# Nanobody mutations at the surface of an acyl carrier protein

The target is an acyl carrier protein from Actinomycetes, a member of a family that carries intermediates in fatty acid and polyketide synthesis.

Target sequence: MKELTLDGLKDALRTAAGEAETLEDGSIDLLEVPFSDLGYDSLAVMETTAQVERMFGVELPEEETAELETPREYLEFVNARLGQSAQGQNA

Starting nanobody: QVQLVESGGGLVQAGGSLRLSCAASRRGGSILAVAWFRQAPGKEREFVAKIYWSSGRTTYGDSVKGRFTISRDKGKNTVYLQMDSLKPEDTAVYYCAARTLYGSSLSEDDFDYWGQGTQVTVSS

Predicted structure:
């Protein structure tokens, strides 16, 4: 089973929207910090979702992922849906 | 599990106002978006309004733009629909619905939980 990890999300953010100083600060618990406080707006999250789609070979509802506030919400939303998209195509 | 309970429906004269409430029991933090739909007898269910829980961004159906306002109170786990300038055509059963973080559907039109509905009747 595949899932998106926090490190995977950090890699997707860097690739899609560039690095932010807070993303690389190891003293910050990123899961609960809103994307806006990490320096990423909704467009950046949309572009990040395009990277995630490439990583997992799936199509995700990008307008909705752009409405997620924190990395924790993002990971929960995406991981709940990854199995559906990939498994549905193999059936 | 999310339970949604609508209230505030009733009988009102054309031109009047009503405010509907949709209270979410427990686990309000799992909600991505809440929407109102309505269905009049013999008609298809119609989208009315949607609000994203975190951002507060809203979307409205064309037939209600400018007359209805959706809002939410995070502290009370409640979404409101303020309905102004009501018309007889607004007569319907109004339902609230929630799309959650933990649902598996990829379609933004698929809502995971639905309320029982509240009747709004607008007399001419």
């Amino acid at each position: 089973m595949k899932e998106l990890t926090l490190d995977g999300l950090k890699d997707a953010l860097r690739t899609a929207a560039g690095e932010a100083e807070t993303l690389e600060d190891g003293s910050i618990d990123l899961l609960e910090v809103p994307f806006s406080d990490l320096g990423y707006d909704s467009l950046a999250v949309m572009e990040t979702t395009a990277q995630v789609e490439r990583m997992f070979g799936v199509e995700l509802p990008e307008e909705e992922t752009a409405e997620l506030e924190t990395p924790r919400e993002y990971l929960e939303f995406v991981n709940a849906r990854l199995g559906q998209s990939a498994q549905g195509q193999n059936a | 599990q999310v339970q949604l309970v609508e209230s505030g429906g009733g009988l009102v004269q054309a031109g009047g106002s009503l405010r509907l409430s949709c209270a979410a029991s427990r686990r309000g933090g799992s909600i991505l978006a809440v929407a109102w739909f309505r269905q009049a007898p013999g008609k298809e269910r119609e989208f009315v309004a949607k609000i994203y829980w975190s951002s507060g961004r809203t979307t409205y159906g064309d037939s209600v733009k400018g007359r209805f306002t959706i809002s939410r109170d995070k502290g009370k786990n409640t979404v409101y629909l303020q309905m102004d300038s009501l018309k007889p055509e607004d007569t319907a059963v109004y339902y609230c619905a929630a799309r959650t973080l933990y649902g598996s559907s990829l379609s933004e039109d698929d809502f995971d939980y639905w309320g029982q509905g509240t009747q709004v009747t607008v007399s001419s």

The target site is largely acidic, with helical Glu63, Glu64, Glu67, Glu73 and Glu76 and loop residue Glu69. Phe77, Arg81, Gln84 and the Val58–Pro61 loop also contribute. Both chains are numbered sequentially, without an antibody numbering scheme.

All structures and binding changes described here are computational predictions, not experimental observations. Each design is made from and compared with the incumbent, the best design so far. Mutations come in pairs, so their individual effects remain uncertain.

## G103N/S105G

G103N/S105G is predicted to bind far worse than the starting nanobody. Both CDR3 residues originally hydrogen-bond to target Arg81 through the backbone, and the mutant has no reliable pose. Moving a glycine may change the loop shape that supports those bonds.

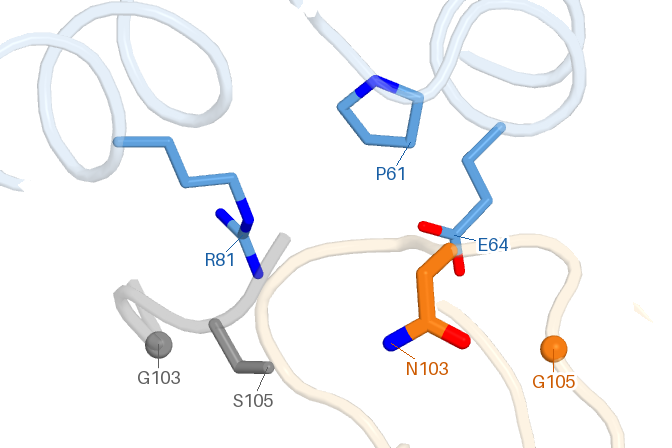
G103N/S105G overlaid on the earlier pose near Pro61, Glu64 and Arg81, with old side chains gray, new ones orange and target residues blue. Throughout, dashed lines are the polar contacts of just the one model drawn; the discussion ignores those that don't recur across predictions.

## Y102F/S104G

Y102F/S104G scores far below the incumbent. Binder Tyr102 and Ser104 hydrogen-bond to target Glu76 and Gln84, respectively. Both hydroxyls are removed, but with the mutant's placement uncertain, their role is only an inference.

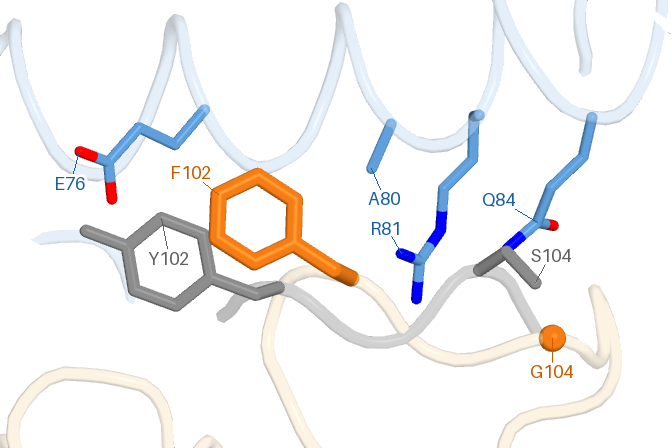
Y102F/S104G with target Glu76, Arg81 and Gln84.

## Y52D/R99M

Y52D/R99M is expected to reduce affinity sharply. In the incumbent, CDR2 Tyr52 lies against target Glu64 and Glu67, and CDR3 Arg99 forms a salt bridge with Glu64. Adding an acid and removing a base probably suits this negative patch poorly.

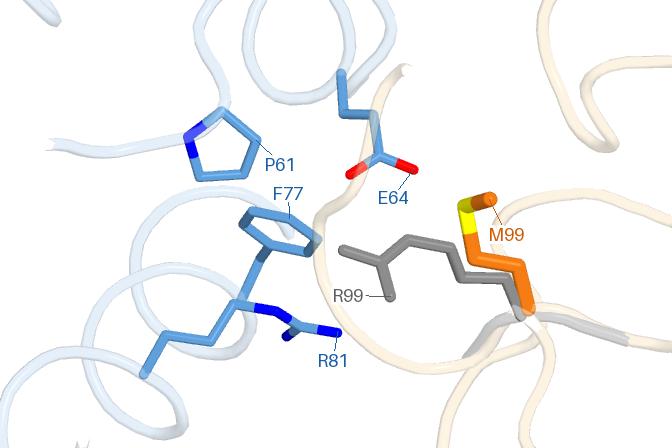
R99M overlaid on the earlier pose near target Glu64, Phe77 and Arg81.

## Y52H/L101T

Predicted binding is much worse with Y52H/L101T, and no dependable pose emerges. Histidine offers a smaller ring to target Glu64 and Glu67. Threonine is shorter and more polar than binder Leu101, and may cover target Glu73 and Phe77 less well.

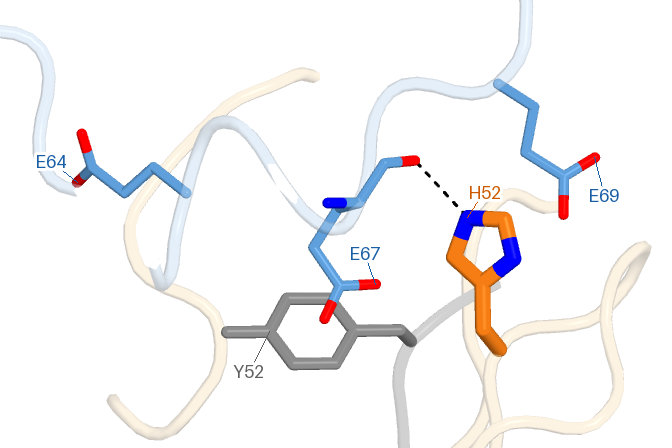
Y52H with target Glu64, Glu67 and Glu69.

## S104N/L106E

S104N/L106E falls far below the incumbent. Asparagine could in principle preserve the hydrogen bond from binder Ser104 to target Gln84. Glutamate puts a charge where binder Leu106 rests on target Leu60, Arg81 and Ser85, plausibly disturbing the nonpolar packing.

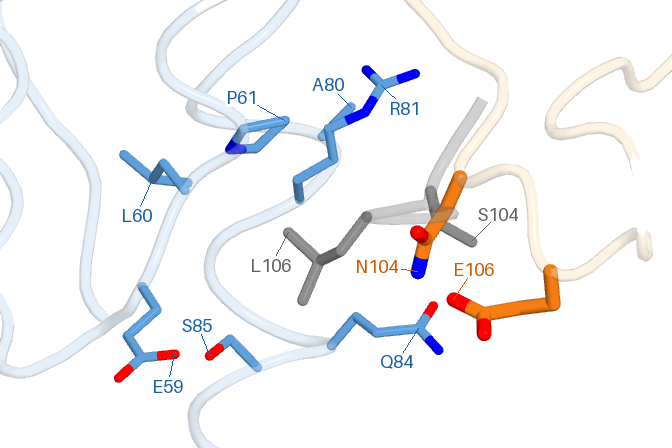
S104N/L106E overlaid on the earlier pose near target Leu60, Arg81, Gln84 and Ser85.

## S54Y/S55Y

A large loss of affinity is expected for S54Y/S55Y. These CDR2 serines hydrogen-bond to target Glu69 and Glu67, respectively. Tyrosine holds its hydroxyl much farther from the backbone, and the adjacent rings may crowd the site.

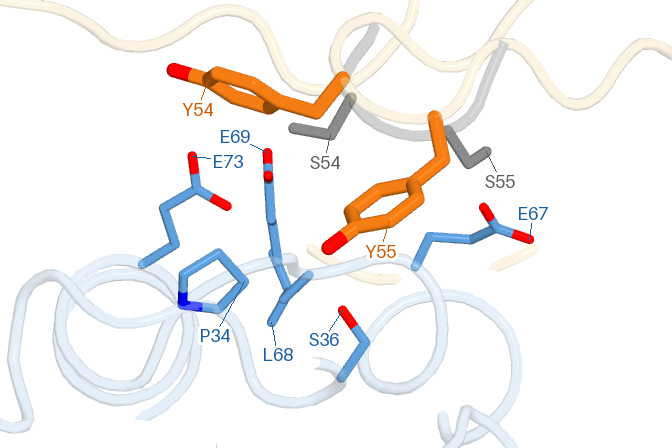
S54Y/S55Y overlaid on the earlier pose near target Glu67, Leu68 and Glu69.

## Y52I/Y102F

Y52I/Y102F is predicted to bind much worse. It removes the binder's ring beside target Glu64 and Glu67 and its hydroxyl bonded to Glu76. No trustworthy pose shows which loss matters more.

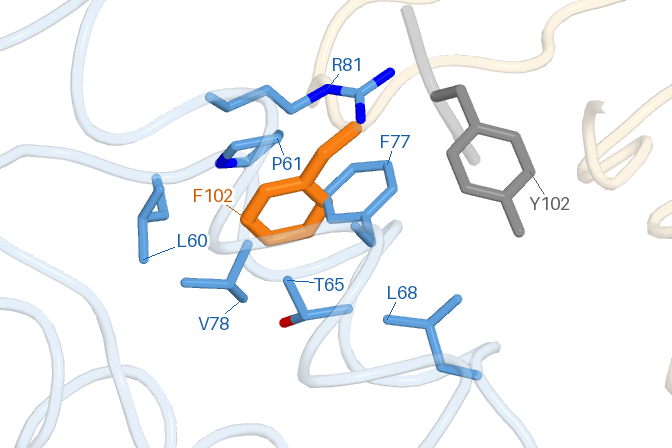
Y102F overlaid on the earlier pose, with target Leu60, Leu68, Phe77 and Arg81.

## L32F/R99I

L32F/R99I scores well below the incumbent. CDR1 Leu32 fits against target Glu64 and Phe77, where phenylalanine may be too bulky. Isoleucine removes the like-charge approach of binder Arg99 to target Arg81, but also sacrifices its salt bridge to Glu64.

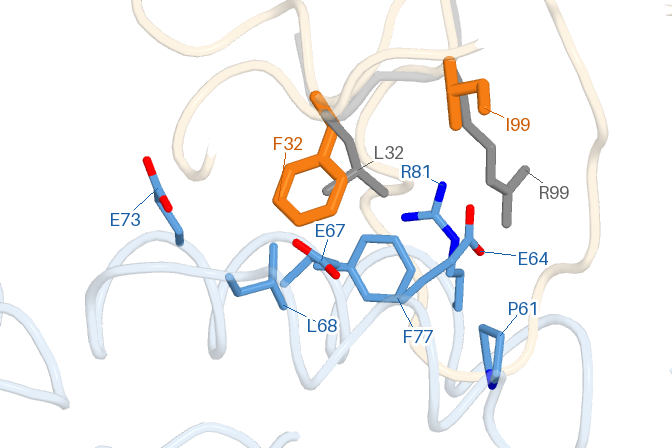
L32F/R99I overlaid on the earlier pose near target Glu64, Phe77 and Arg81.

## L101P/S105L

L101P/S105L is expected to reduce affinity greatly, and the complex is poorly defined. Both original residues make backbone hydrogen bonds to target Arg81. Proline may distort this stretch of CDR3, and it has less reach toward target Phe77 than leucine.

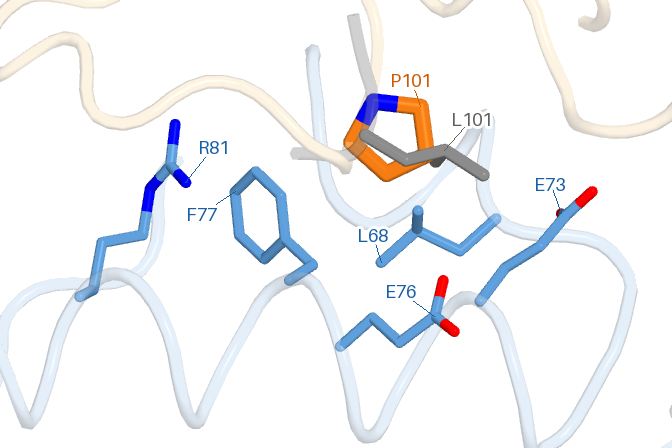
L101P with target Glu73, Phe77 and Arg81.

## R99E/E108D

With R99E/E108D, predicted binding is far worse. The charge reversal probably turns attraction to target Glu64 into repulsion. Binder Glu108 already sits near the like charges of target Glu63 and Glu64, and aspartate keeps that charge.

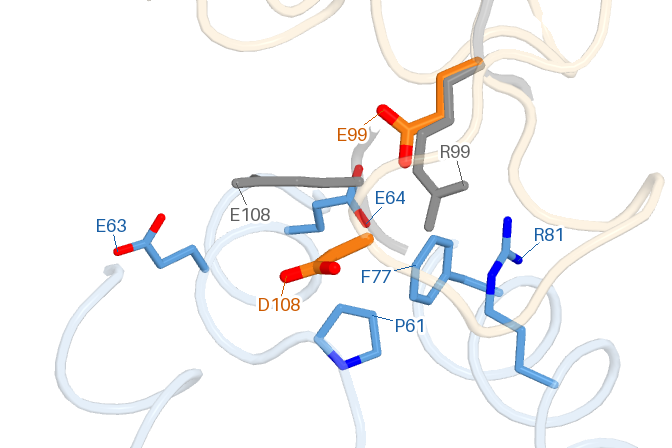
R99E/E108D overlaid on the earlier pose near target Glu63, Glu64 and Arg81.

## Y52W/D110A

Y52W/D110A scores far below the incumbent, without a credible pose. Tryptophan may be too large for the space beside target Glu64 and Glu67. CDR3 Asp110 makes no stable target contact, so the contacts cannot explain any effect of its replacement.

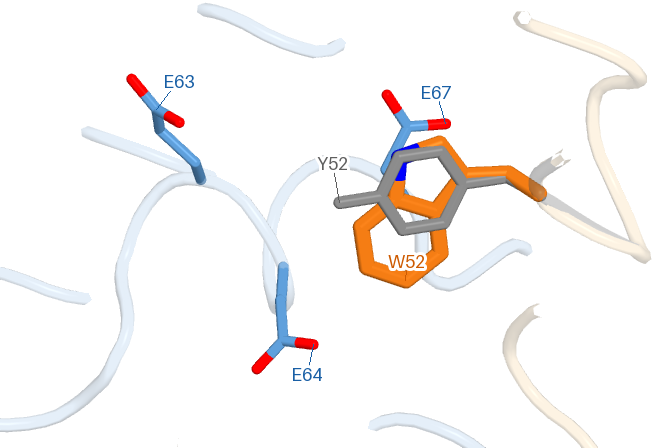
Y52W overlaid on the earlier pose near target Glu63, Glu64 and Glu67.

## L101V/S104P

L101V/S104P is predicted to bind far worse. Valine shortens the side chain lying on target Glu73 and Phe77, while proline removes the hydroxyl bonded to Gln84. The pose is too uncertain to separate these effects.

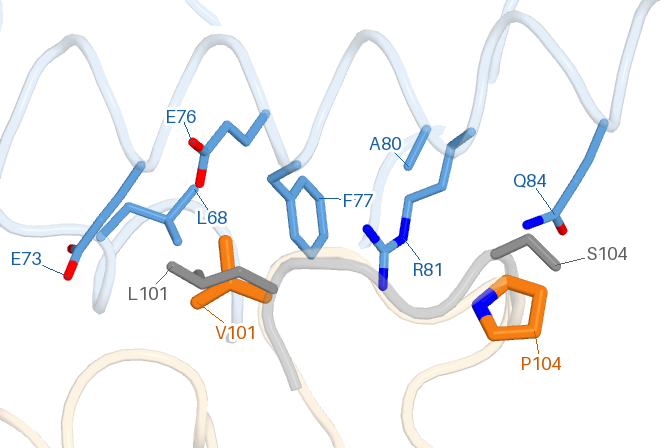
L101V/S104P with target Glu73, Phe77, Arg81 and Gln84.

## S104P/S105Y

S104P/S105Y is expected to enhance affinity and becomes the incumbent. Binder Pro104 only grazes target Arg81 and Gln84, giving up the serine's hydrogen bond. Binder Tyr105 spreads across target Val58, Arg81, Gln84 and Ser85. It replaces the backbone bond to Arg81 with one to Gln84, and also bonds to the Glu59 backbone.

Elsewhere, binder Gly103 gains a backbone bond to target Gln84 and binder Ser54 settles against Glu67, while binder Thr100 loses its bond to Arg81. Broader packing or a stiffer loop could explain the gain. Proline is evidently tolerated here, which casts suspicion on L101V in the preceding design.

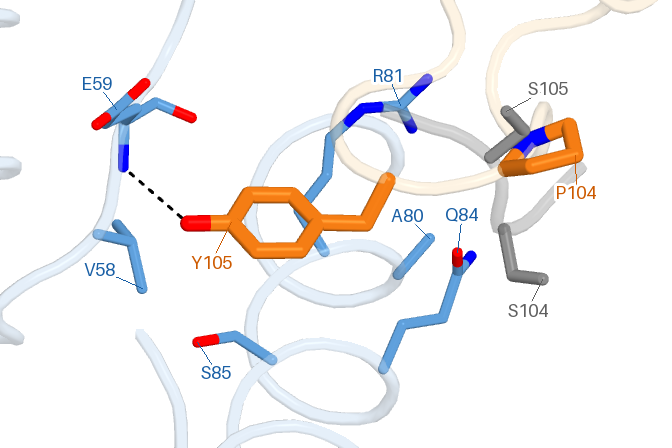
S104P/S105Y with target Val58, Glu59, Arg81, Gln84 and Ser85.

## S54D/P104S

S54D/P104S scores far below the new incumbent. Aspartate replaces a hydrogen-bond donor to target Glu69 with a negative charge, also close to Glu67. Reverting Pro104 removes little direct contact but may loosen CDR3.

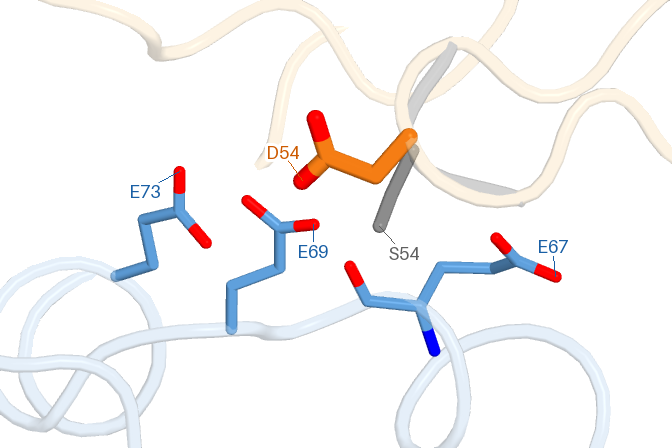
S54D overlaid on the earlier pose near target Glu67, Glu69 and Glu73.

## S54R/Y105S

S54R/Y105S is expected to reduce affinity substantially, and its pose is unreliable. Arginine complements target Glu67 and Glu69 in charge, but may be too long to replace serine's close hydrogen bond. Reverting Tyr105 also removes the ring lying on target Val58 and Gln84.

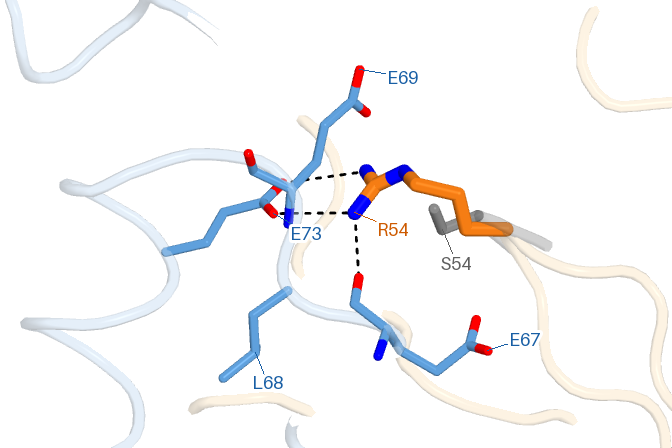
S54R with target Glu67, Leu68 and Glu69.

## Y105S/E108T

Y105S/E108T is predicted to bind better and replaces the incumbent. Binder Ser105 gives up the ring's contacts and recovers its backbone bond to target Arg81. Thr108 keeps the packing on target Pro61 and Glu64 and adds Glu63, now without a like charge beside it. Relief of repulsion is a plausible cause.

Binder Thr100 regains its bond to Arg81, and binder Tyr52 and Leu101 add packing on Glu64 and Glu76, respectively. Binder Tyr102 and Gly103 lose their bonds to Glu76 and Gln84, and Ser54 its packing on Glu67. Because Y105S is tolerated here, S54R is the likelier liability in the preceding design.

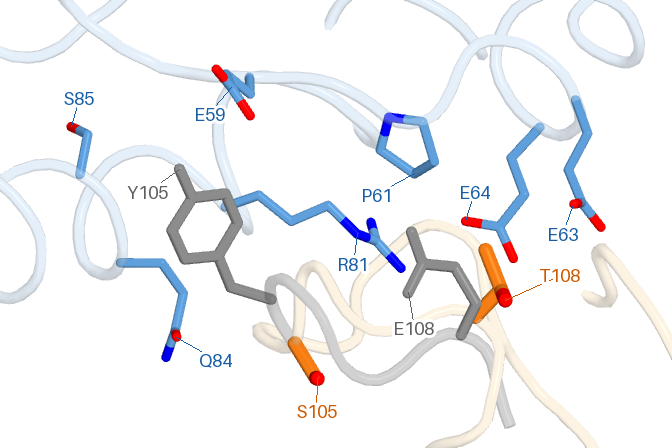
Y105S/E108T with target Pro61, Glu63, Glu64 and Arg81.

## L101P/Y102R

L101P/Y102R scores far below the incumbent, with no dependable placement. Arginine might pair with target Glu76, where binder Tyr102 rests. Proline, however, again replaces the leucine that covers target Phe77 and bonds through its backbone to Arg81.

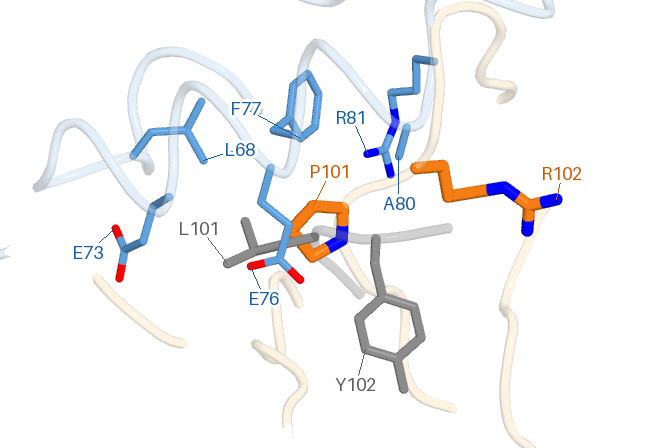
L101P/Y102R overlaid on the earlier pose near target Glu76, Phe77 and Arg81.

## Final design and target preferences

The best design carries S104P/E108T relative to the start. It is predicted to bind far better than the starting nanobody, with moderate confidence in the modelled interface.

Final nanobody: QVQLVESGGGLVQAGGSLRLSCAASRRGGSILAVAWFRQAPGKEREFVAKIYWSSGRTTYGDSVKGRFTISRDKGKNTVYLQMDSLKPEDTAVYYCAARTLYGPSLSTDDFDYWGQGTQVTVSS

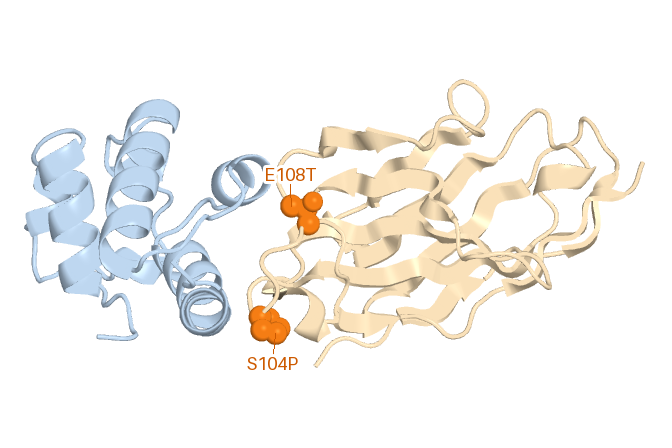
The final complex, with the target pale blue, the binder pale orange and the mutated side chains as orange spheres.

The predictions favor positive charges and hydroxyls facing the target's acidic patch. Binder Lys50, Arg57 and Arg99 form salt bridges with target Glu63, Glu67 and Glu64, respectively. Binder Tyr52 lies across these acids, small serines at 54 and 55 bond to Glu69 and Glu67, and neutral threonine suits position 108.

The modelled interface also relies on binder Leu32 and Leu101 covering target Phe77, and binder Leu106 lying against Val58 and Leu60. The CDR3 backbone at 100, 101, 103 and 105 engages target Arg81, while binder Tyr102 rests on Glu76. Proline at 104 appears in both improved designs, and 105 accepts serine or tyrosine.

Subject to the pairing of mutations, the predictions argue against acids at binder positions 52, 54, 99, 106 and 108, bulky residues at 54 and 55, and replacing Tyr52, Arg99 or Leu101.